The target was ribosomal RNA large subunit methyltransferase I from Bacteroidota, possibly a single domain of it.

Target sequence: MAYSSIILKKGKQEPLLRKHPWIFSGAIHHHEGEVNVGDIVAVYSFDRQLMGYGLFEEGSLAVKMISFETSPDEEDF

Starting antibody Fv, numbered sequentially along each chain: VH: QVQLQESGPGLVAPSQSLSITCTVSGFPLTKYEVNWVRQPPGKGLEWLGMILTERFINYNSALKSRLSISKDNSKSQVFLKMNSLHTDDTARYYCARMNVQGLAYWGQGTTVTVSS VL: DIVLTQSPASLSASVGETVTITCRASGNIYNLLAWYQQKQGKSPQLLVYYADELADGVPSRFSGSGSGTQYSLKINSLQPDDFGSYYCQHSRNSPRTFGGGTKLEIK

Here is the predicted structure of the unmutated complex.
């Protein structure tokens, strides 16, 4: 399964480092791939560090983080 | 600091499989995607694919049926496997890490020659 | 797949000249374009990302520009170390295709 991605503007990763669960649409720099409402997206800092995964929503609160884990399938061992 | 290094077989016969290991250091493999790129002798760069997680892998569509990318986060290693080799698969194979919106960190590459 | 067409395929120039290399995309890539320099026998090096942002350590005589489907790399006051091959790449979606390359040779 492949996810589309959201890349944040410089510095906009700071709330996510504190586990705040919402990303304003104004914090998004760009998308990679097509992103639709209801999609799960990978969320990256501007320098491409994975911050986690979120649900893409309409409006000013564009992404709700659903995991701050580096991967849901990192049940590695 | 950030380093990537490819290790491959050198010479491989046609119809066999290619396996290349990318060993990384200086960054957590769990948080950054790694891309594979190849370059046939005297030719341009060809993007092969990328891996972020075992469930987030993209392949070059023209090669998808023959490619497999995987990783072992605990060993800081990314693996490229290509089946059913042709002489056209002779190339220098690179792994590279995304930074900002570009591939900022590259390994030295490893040359693979497909010949009888 | 988005195809990137670079021109020219090869270019001869002298030290001190200014050159421009172009990259045309078959569809809008929304400034998600990178430029790489590759010297013979070496790995590629990132020069420009997001169409016009210089990567760390890249001299200011390099500049990128463009939008939509048309992009350019400009190299002012060529230095001996600038001769080699140049590639554009998009990251709009998969596959992240490269252009065919431009070989910049000393005249």
């Amino acid at each position: 399964m492949a996810y589309s991605s959201i890349i944040l503007k410089k510095g906009k990763q700071e709330p996510l480092l504190r586990k705040h669960p919402w990303i304003f649409s104004g914090a998004i720099h760009h998308h990679e791939g097509e992103v639709n409402v209801g999609d799960i997206v990978a969320v990256y800092s501007f320098d491409r560090q994975l911050m986690g995964y979120g649900l893409f929503e309409e409006g000013s609160l564009a992404v709700k983080m659903i995991s701050f884990e580096t991967s849901p399938d990192e049940e590695d061992f | 600091q950030v380093q990537l290094q490819e290790s491959g077989p050198g010479l491989v016969a046609p119809s066999q499989s290619l396996s290349i290991t990318c060993t990384v250091s200086g960054f957590p493999l769990t948080k950054y995607e790694v891309n594979w790129v190849r370059q046939p002798p005297g030719k341009g760069l060809e993007w092969l694919g990328m891996i972020l997680t075992e469930r987030f892998i993209n392949y070059n569509s023209a090669l998808k049926s023959r490619l497999s990318i995987s990783k072992d986060n605990s060993k800081s290693q990314v693996f490229l496997k290509m089946n059913s080799l042709h002489t056209d698969d002779t190339a220098r194979y690179y792994c590279a890490r995304m930074n900002v919106q570009g591939l900022a960190y590259w390994g030295q590459g490893t040359t693979v020659t497909v010949s009888s | 797949d988005i195809v990137l067409t670079q021109s020219p395929a090869s270019l001869s120039a002298s030290v001190g000249e200014t050159v421009t290399i172009t990259c045309r995309a078959s569809g809008n890539i929304y400034n998600l374009l990178a430029w790489y320099q590759q010297k013979q026998g070496k790995s590629p090096q990132l020069l420009v990302y997001y169409a016009d942002e210089l990567a760390d350590g890249v001299p200011s005589r390099f500049s990128g520009s463009g939008s939509g489907t048309q992009y350019s790399l400009k190299i002012n006051s060529l230095q001996p170390d600038d001769f080699g091959s140049y590639y554009c790449q998009h990251s709009r979606n998969s596959p992240r295709t490269f252009g065919g390359g431009t070989k910049l040779e000393i005249k």

All structures and binding effects described here were computed, not measured in a laboratory.

## Trial 1

VH R55K + VL S91E was predicted to be severely damaging. VH R55 had only grazed target M1, A2 and D73, and VL S91 had grazed target E32. The variant could not be placed reliably. A new carboxylate near E32 may have been repelled, but the swaps were not tested separately.

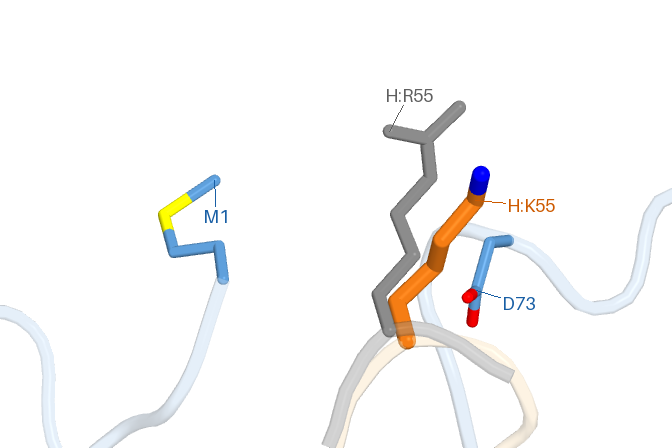
VH R55K overlaid on the earlier pose near target M1 and D73, with the old side chain gray, the new one orange and target residues blue. Dashes in these pictures mark polar contacts in a single prediction; the text goes by what most predictions agree on, which may be fewer bonds.

## Trial 2

VH R97S was a poorer predicted binder than the running best, still the starting design. Neither residue touched the target consistently, so the contacts did not explain the loss. Arginine at the base of CDR-H3 may have supported the loop's shape.

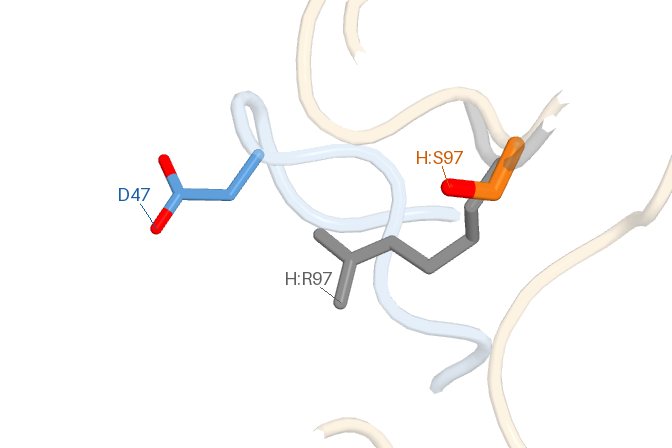
VH R97S with target D47.

## Trial 3

VH L52R + VL S91T + VL R92K underperformed badly in silico, leaving the binding mode unresolved. VH L52 had rested against target Y44 and L50, while VL R92 had hydrogen-bonded to target G33 through their backbones. The VL swaps were conservative, so a long, charged arginine on that hydrophobic patch was the likeliest cause, though unproven.

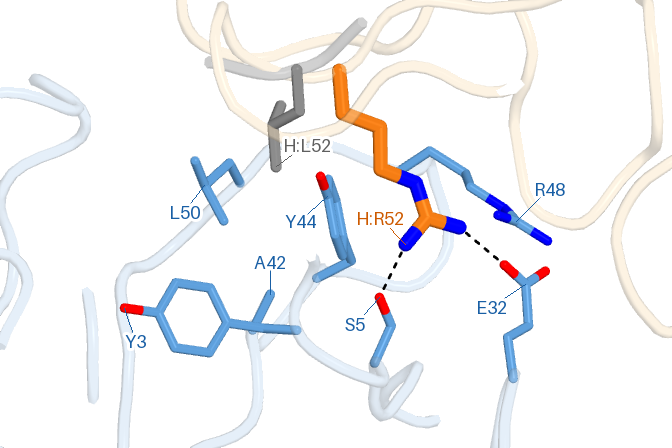
VH L52R among target residues including Y44, R48 and L50.

## Trial 4

VH K31L + VH V100L was predicted to bind far more weakly. VH K31 had lain against target Q49 and T70, with a main-chain hydrogen bond to L50. VH V100 had skimmed target F46, D47 and R48. No dependable structure emerged to show which leucine fitted poorly.

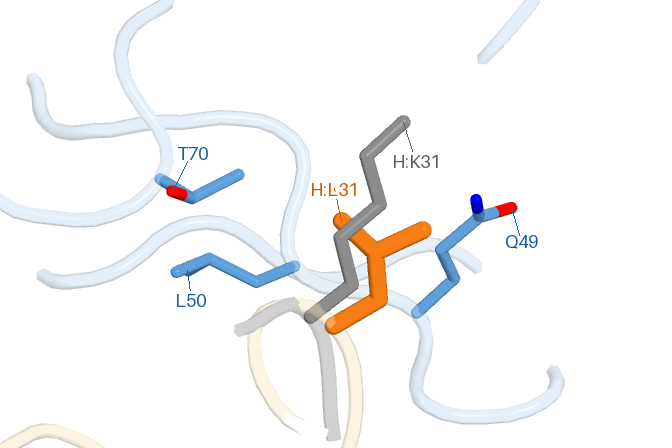
VH K31L overlaid on the earlier pose beside target Q49, L50 and T70.

## Trial 5

VH V100P alone was expected to hurt greatly. Valine had made only light contact with the target's F46–R48 loop, yet the variant had no reliable placement. Proline lacks an amide hydrogen and restricts the backbone, so it may have distorted CDR-H3.

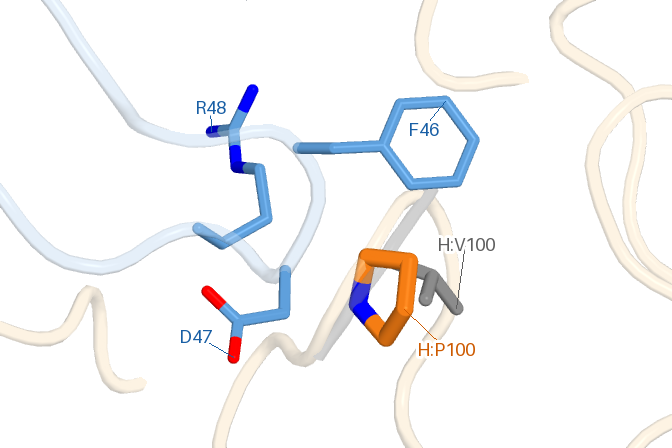
VH V100P overlaid on the earlier pose beside target F46, D47 and R48.

## Trial 6

VH E33Q + VL R92N was a much poorer predicted binder. VH E33 had formed a salt bridge with target R48 and a hydrogen bond with Y44. The antibody now docked differently, with VH Q33 brushing target I66 and S67, and VL N92 bonding to K19 instead of G33. Neutralizing the glutamate plausibly removed an anchor, although the VL swap may have contributed.

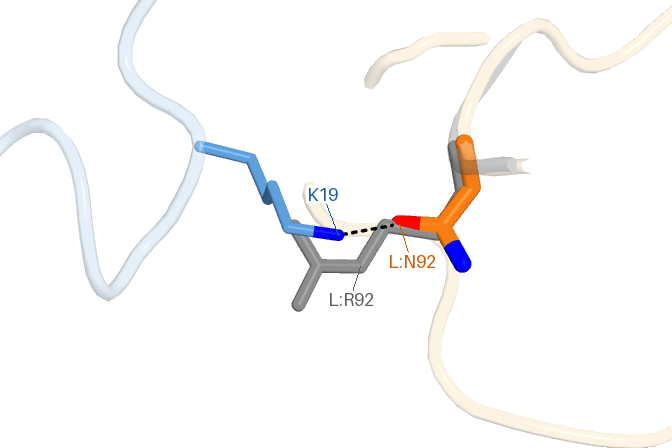
VL R92N near target K19, with the old binder overlaid on the new pose.

## Trial 7

VH L52V + VL S91L was predicted to be tolerated, with no clear gain, and was not kept. Valine still covered target Y44 and L50, suggesting that a smaller hydrophobic residue sufficed. VL L91, like serine, hardly reached target E32. Elsewhere, VH R55 gained a backbone hydrogen bond to target Y3, while VH E33 lost its bond to Y44.

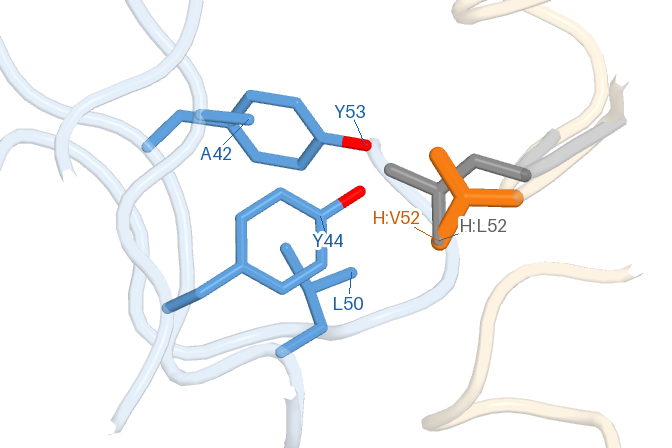
VH L52V with target A42, Y44, L50 and Y53.

## Trial 8

VH F56D + VL N93I was predicted to bind more tightly and became the running best. In CDR-H2, phenylalanine had leaned on target Y3 and A42. Aspartate stayed against Y3 and added hydrogen bonds to its backbone and to target Y53, suggesting that this site suited a small acceptor. VL I93 settled onto target G33, which asparagine had only brushed, and VH T53 closed against target Y53 and T70. Either swap could have contributed.

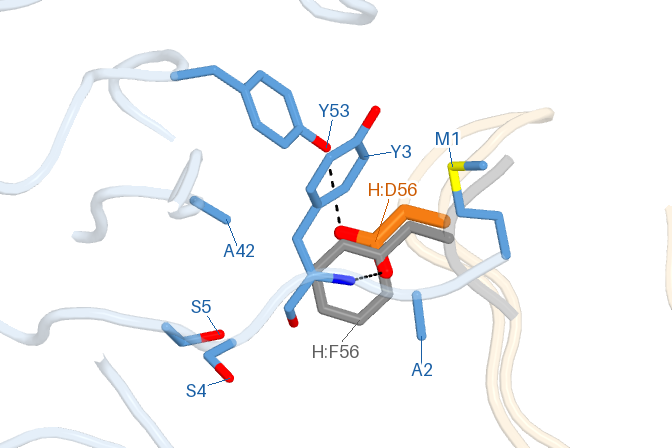
VH F56D among target residues including Y3, A42 and Y53.

## Trial 9

VH I57K outperformed the running best in silico and was carried forward. Both residues made the same main-chain hydrogen bond with target M1. Meanwhile, VH E33 lost its bond to target Y44, and VH T53 its new packing. The contacts did not account for the gain, though lysine may have suited an exposed position better.

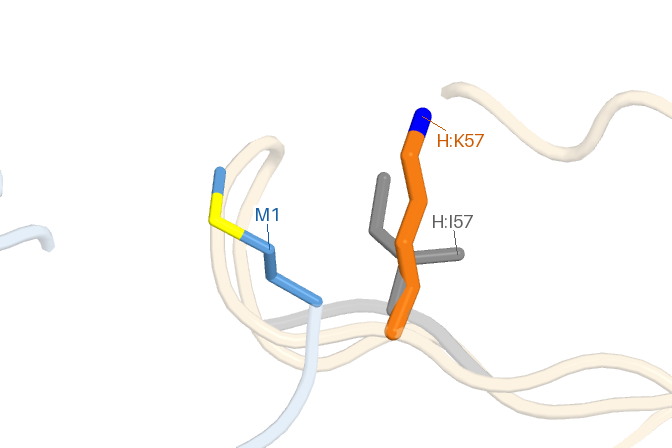
VH I57K beside target M1.

## Trial 10

VH D56F + VH K57I, which restored the starting residues, was predicted to be highly damaging. Phenylalanine returned to target Y3 and A42 without aspartate's hydrogen bonds, and isoleucine did not hold M1. New bonds from VH Q101 to target H30 and E32 did not compensate. VL I93 remained, so the CDR-H2 pair appeared to carry much of the progress.

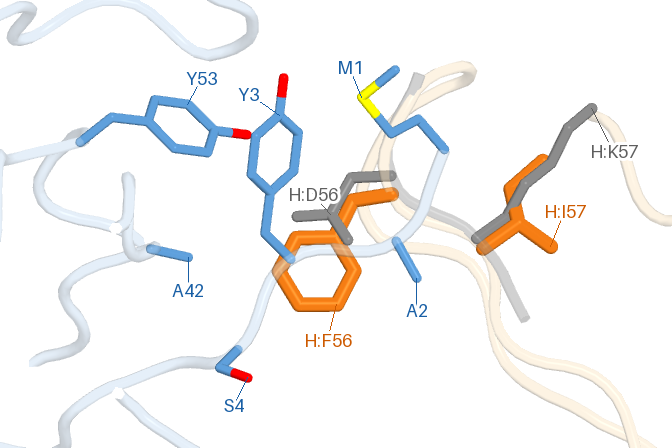
VH D56F + VH K57I near target M1, Y3, A42 and Y53.

## Trial 11

VH T53S + VH N99Y + VH Q101D was a better predicted binder and became the running best. In CDR-H3, N99 had scarcely reached target R48, whereas tyrosine lay against F46 and D47. VH S53 sat against target P72, which threonine had only skimmed, and VH D101 remained peripheral, near target H30 and E32. The added aromatic surface was a plausible source of the gain, but no swap was isolated.

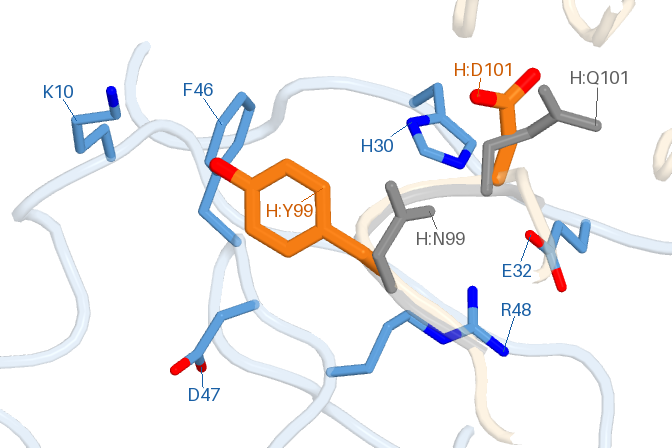
VH N99Y + VH Q101D near target H30, E32, F46, D47 and R48.

## Trial 12

VH R55L + VH Y99E + VL R96E was expected to hurt substantially. By now VH R55 lay along target D73 and formed a salt bridge with E74, whereas leucine merely grazed A2 and Y3. VH E99 placed a negative charge against target D47. VL E96 gave up arginine's salt bridge with target E32, and VH K57 lost its bond to M1. Every swap worsened the charge match with an acidic target residue, so all may have contributed.

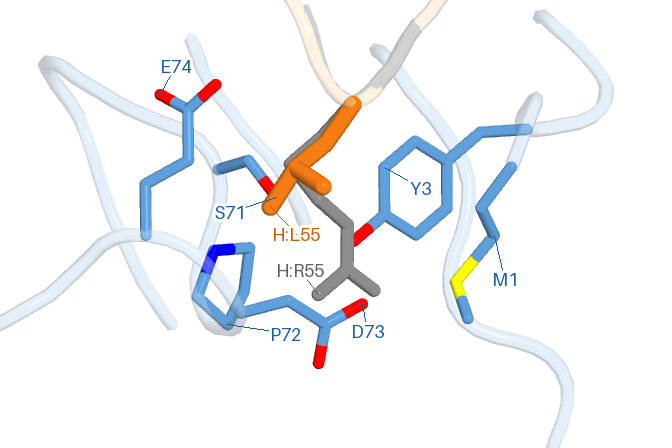
VH R55L near target Y3, D73 and E74.

## Trial 13

VH Y32Q + VH D56V was predicted to bind more weakly. Glutamine traded tyrosine's packing on target R48 and Q49 for a hydrogen bond to the R48 backbone. Valine still touched target Y3 but could not hydrogen-bond to it or to Y53, a likely cost. VH K57 also let go of M1.

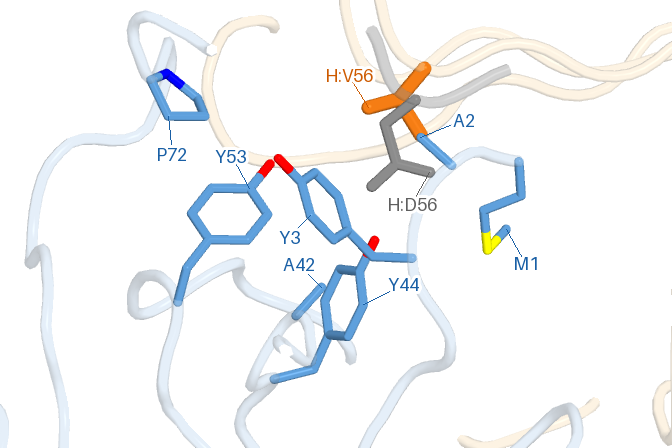
VH D56V among target residues including Y3 and Y53.

## Trial 14

VH D56N was predicted to be neutral, and aspartate stayed. Asparagine kept the packing on target Y3 and the hydrogen bonds to the Y3 backbone and Y53. This suggested that the site needed a short polar group more than a negative charge.

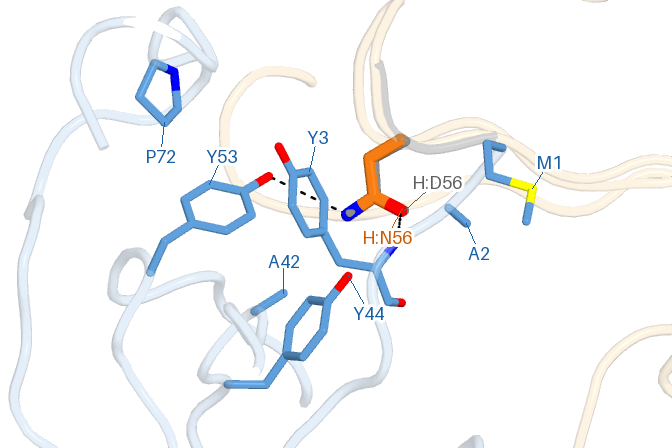
VH D56N among target residues including Y3 and Y53.

## Trial 15

VL L32S performed about as well as the running best in silico and was not adopted. Leucine in CDR-L1 had rested on target H30, which serine hardly reached. That packing apparently contributed little.

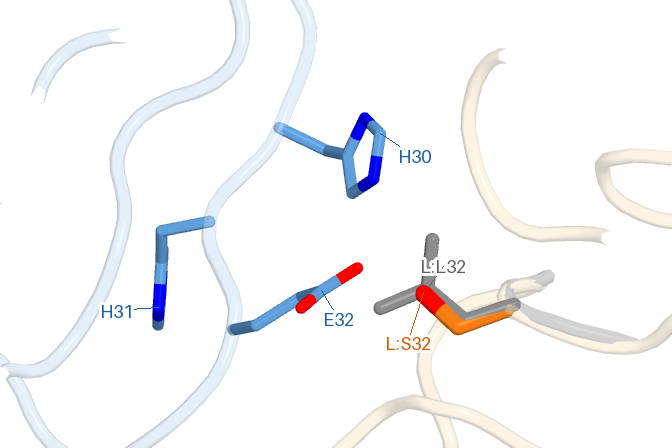
VL L32S beside target H30, H31 and E32.

## Trial 16

VH Y99D was predicted to bind much more weakly. Tyrosine's packing on target F46 and D47 gave way to a carboxylate near D47, and VH V100 lost its backbone hydrogen bond to R48. New contacts, including a salt bridge from VH D101 to target R48, did not offset this. As with glutamate in trial 12, repulsion from D47 probably added to the cost of losing the ring.

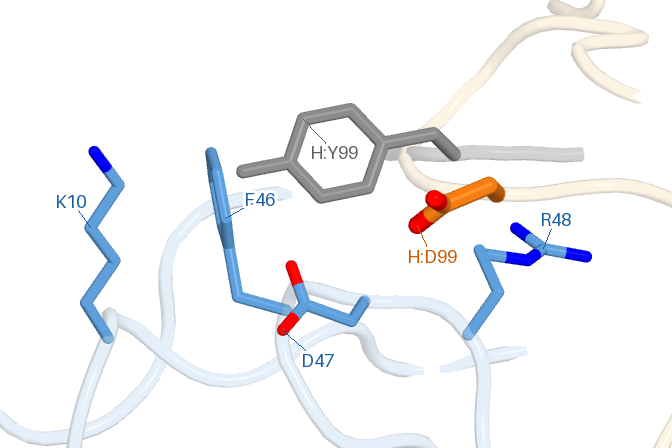
VH Y99D with target K10, F46, D47 and R48.

## Trial 17

VH Y32I was expected to make little difference and was not kept. Isoleucine only brushed target R48, where tyrosine had covered R48 and Q49. VH K31 and VH Y99 also lost some packing, while VH F27 moved against Q49. The ring therefore seemed dispensable, hinting that D56V caused the loss in trial 13, although glutamine at VH 32 was never tested alone.

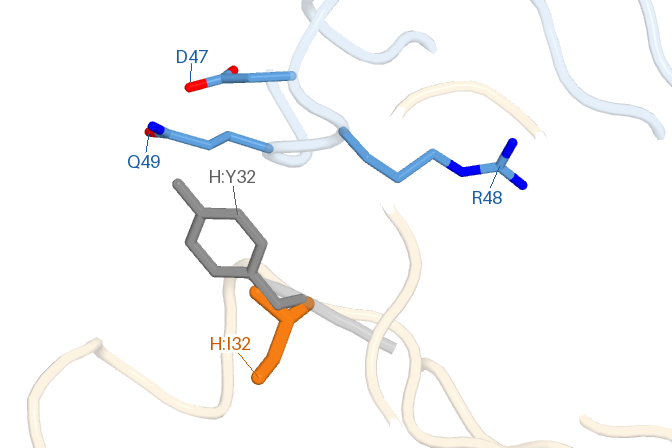
VH Y32I beside target D47, R48 and Q49.

## The overall best design

The best design came from trial 11 and carried VH T53S + F56D + I57K + N99Y + Q101D with VL N93I. It was predicted to bind far more tightly than the start, with a confidently modelled interface.

Final sequence: VH: QVQLQESGPGLVAPSQSLSITCTVSGFPLTKYEVNWVRQPPGKGLEWLGMILSERDKNYNSALKSRLSISKDNSKSQVFLKMNSLHTDDTARYYCARMYVDGLAYWGQGTTVTVSS VL: DIVLTQSPASLSASVGETVTITCRASGNIYNLLAWYQQKQGKSPQLLVYYADELADGVPSRFSGSGSGTQYSLKINSLQPDDFGSYYCQHSRISPRTFGGGTKLEIK

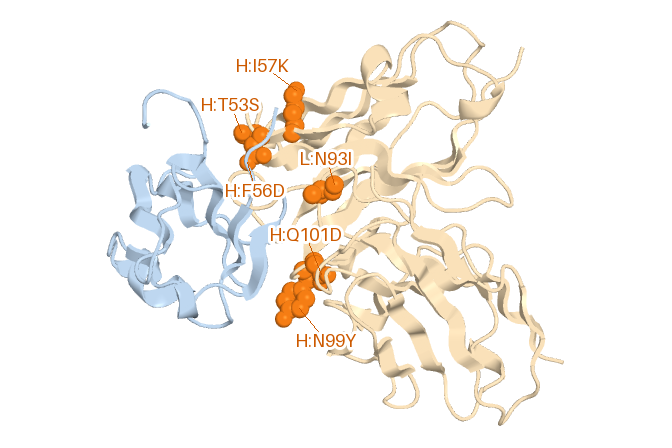
The final complex, with the target pale blue, the binder pale orange and side chains that differ from the start as orange spheres.

## What this target wants

Along the target's F46–L50 stretch, the predictions favored tyrosine at VH 99 against F46 and D47, and valine at VH 100, whose backbone bonded to F46 and R48. They also favored keeping VH R97, which reached the D47 backbone in the final model. VH E33 paired with R48 and VH K31 bonded to L50, though neither was tested alone.

In CDR-H2, the models favored leucine or valine at VH 52 over target Y44 and L50, aspartate or asparagine at VH 56 for Y3 and Y53, and lysine at VH 57. Arginines at VH 55 and VL 96 matched target E74 and E32, and VL R92 and I93 met G33, but their individual value remained uncertain. Position 32 of both VH and VL tolerated a smaller residue.

The predictions argued most clearly against an acid at VH 99, proline at VH 100 and serine at VH 97. Combined swaps also cautioned against hydrophobic residues at VH 56, arginine at VH 52, neutralizing VH E33 and placing acids near target E32 at VL 91 or 96.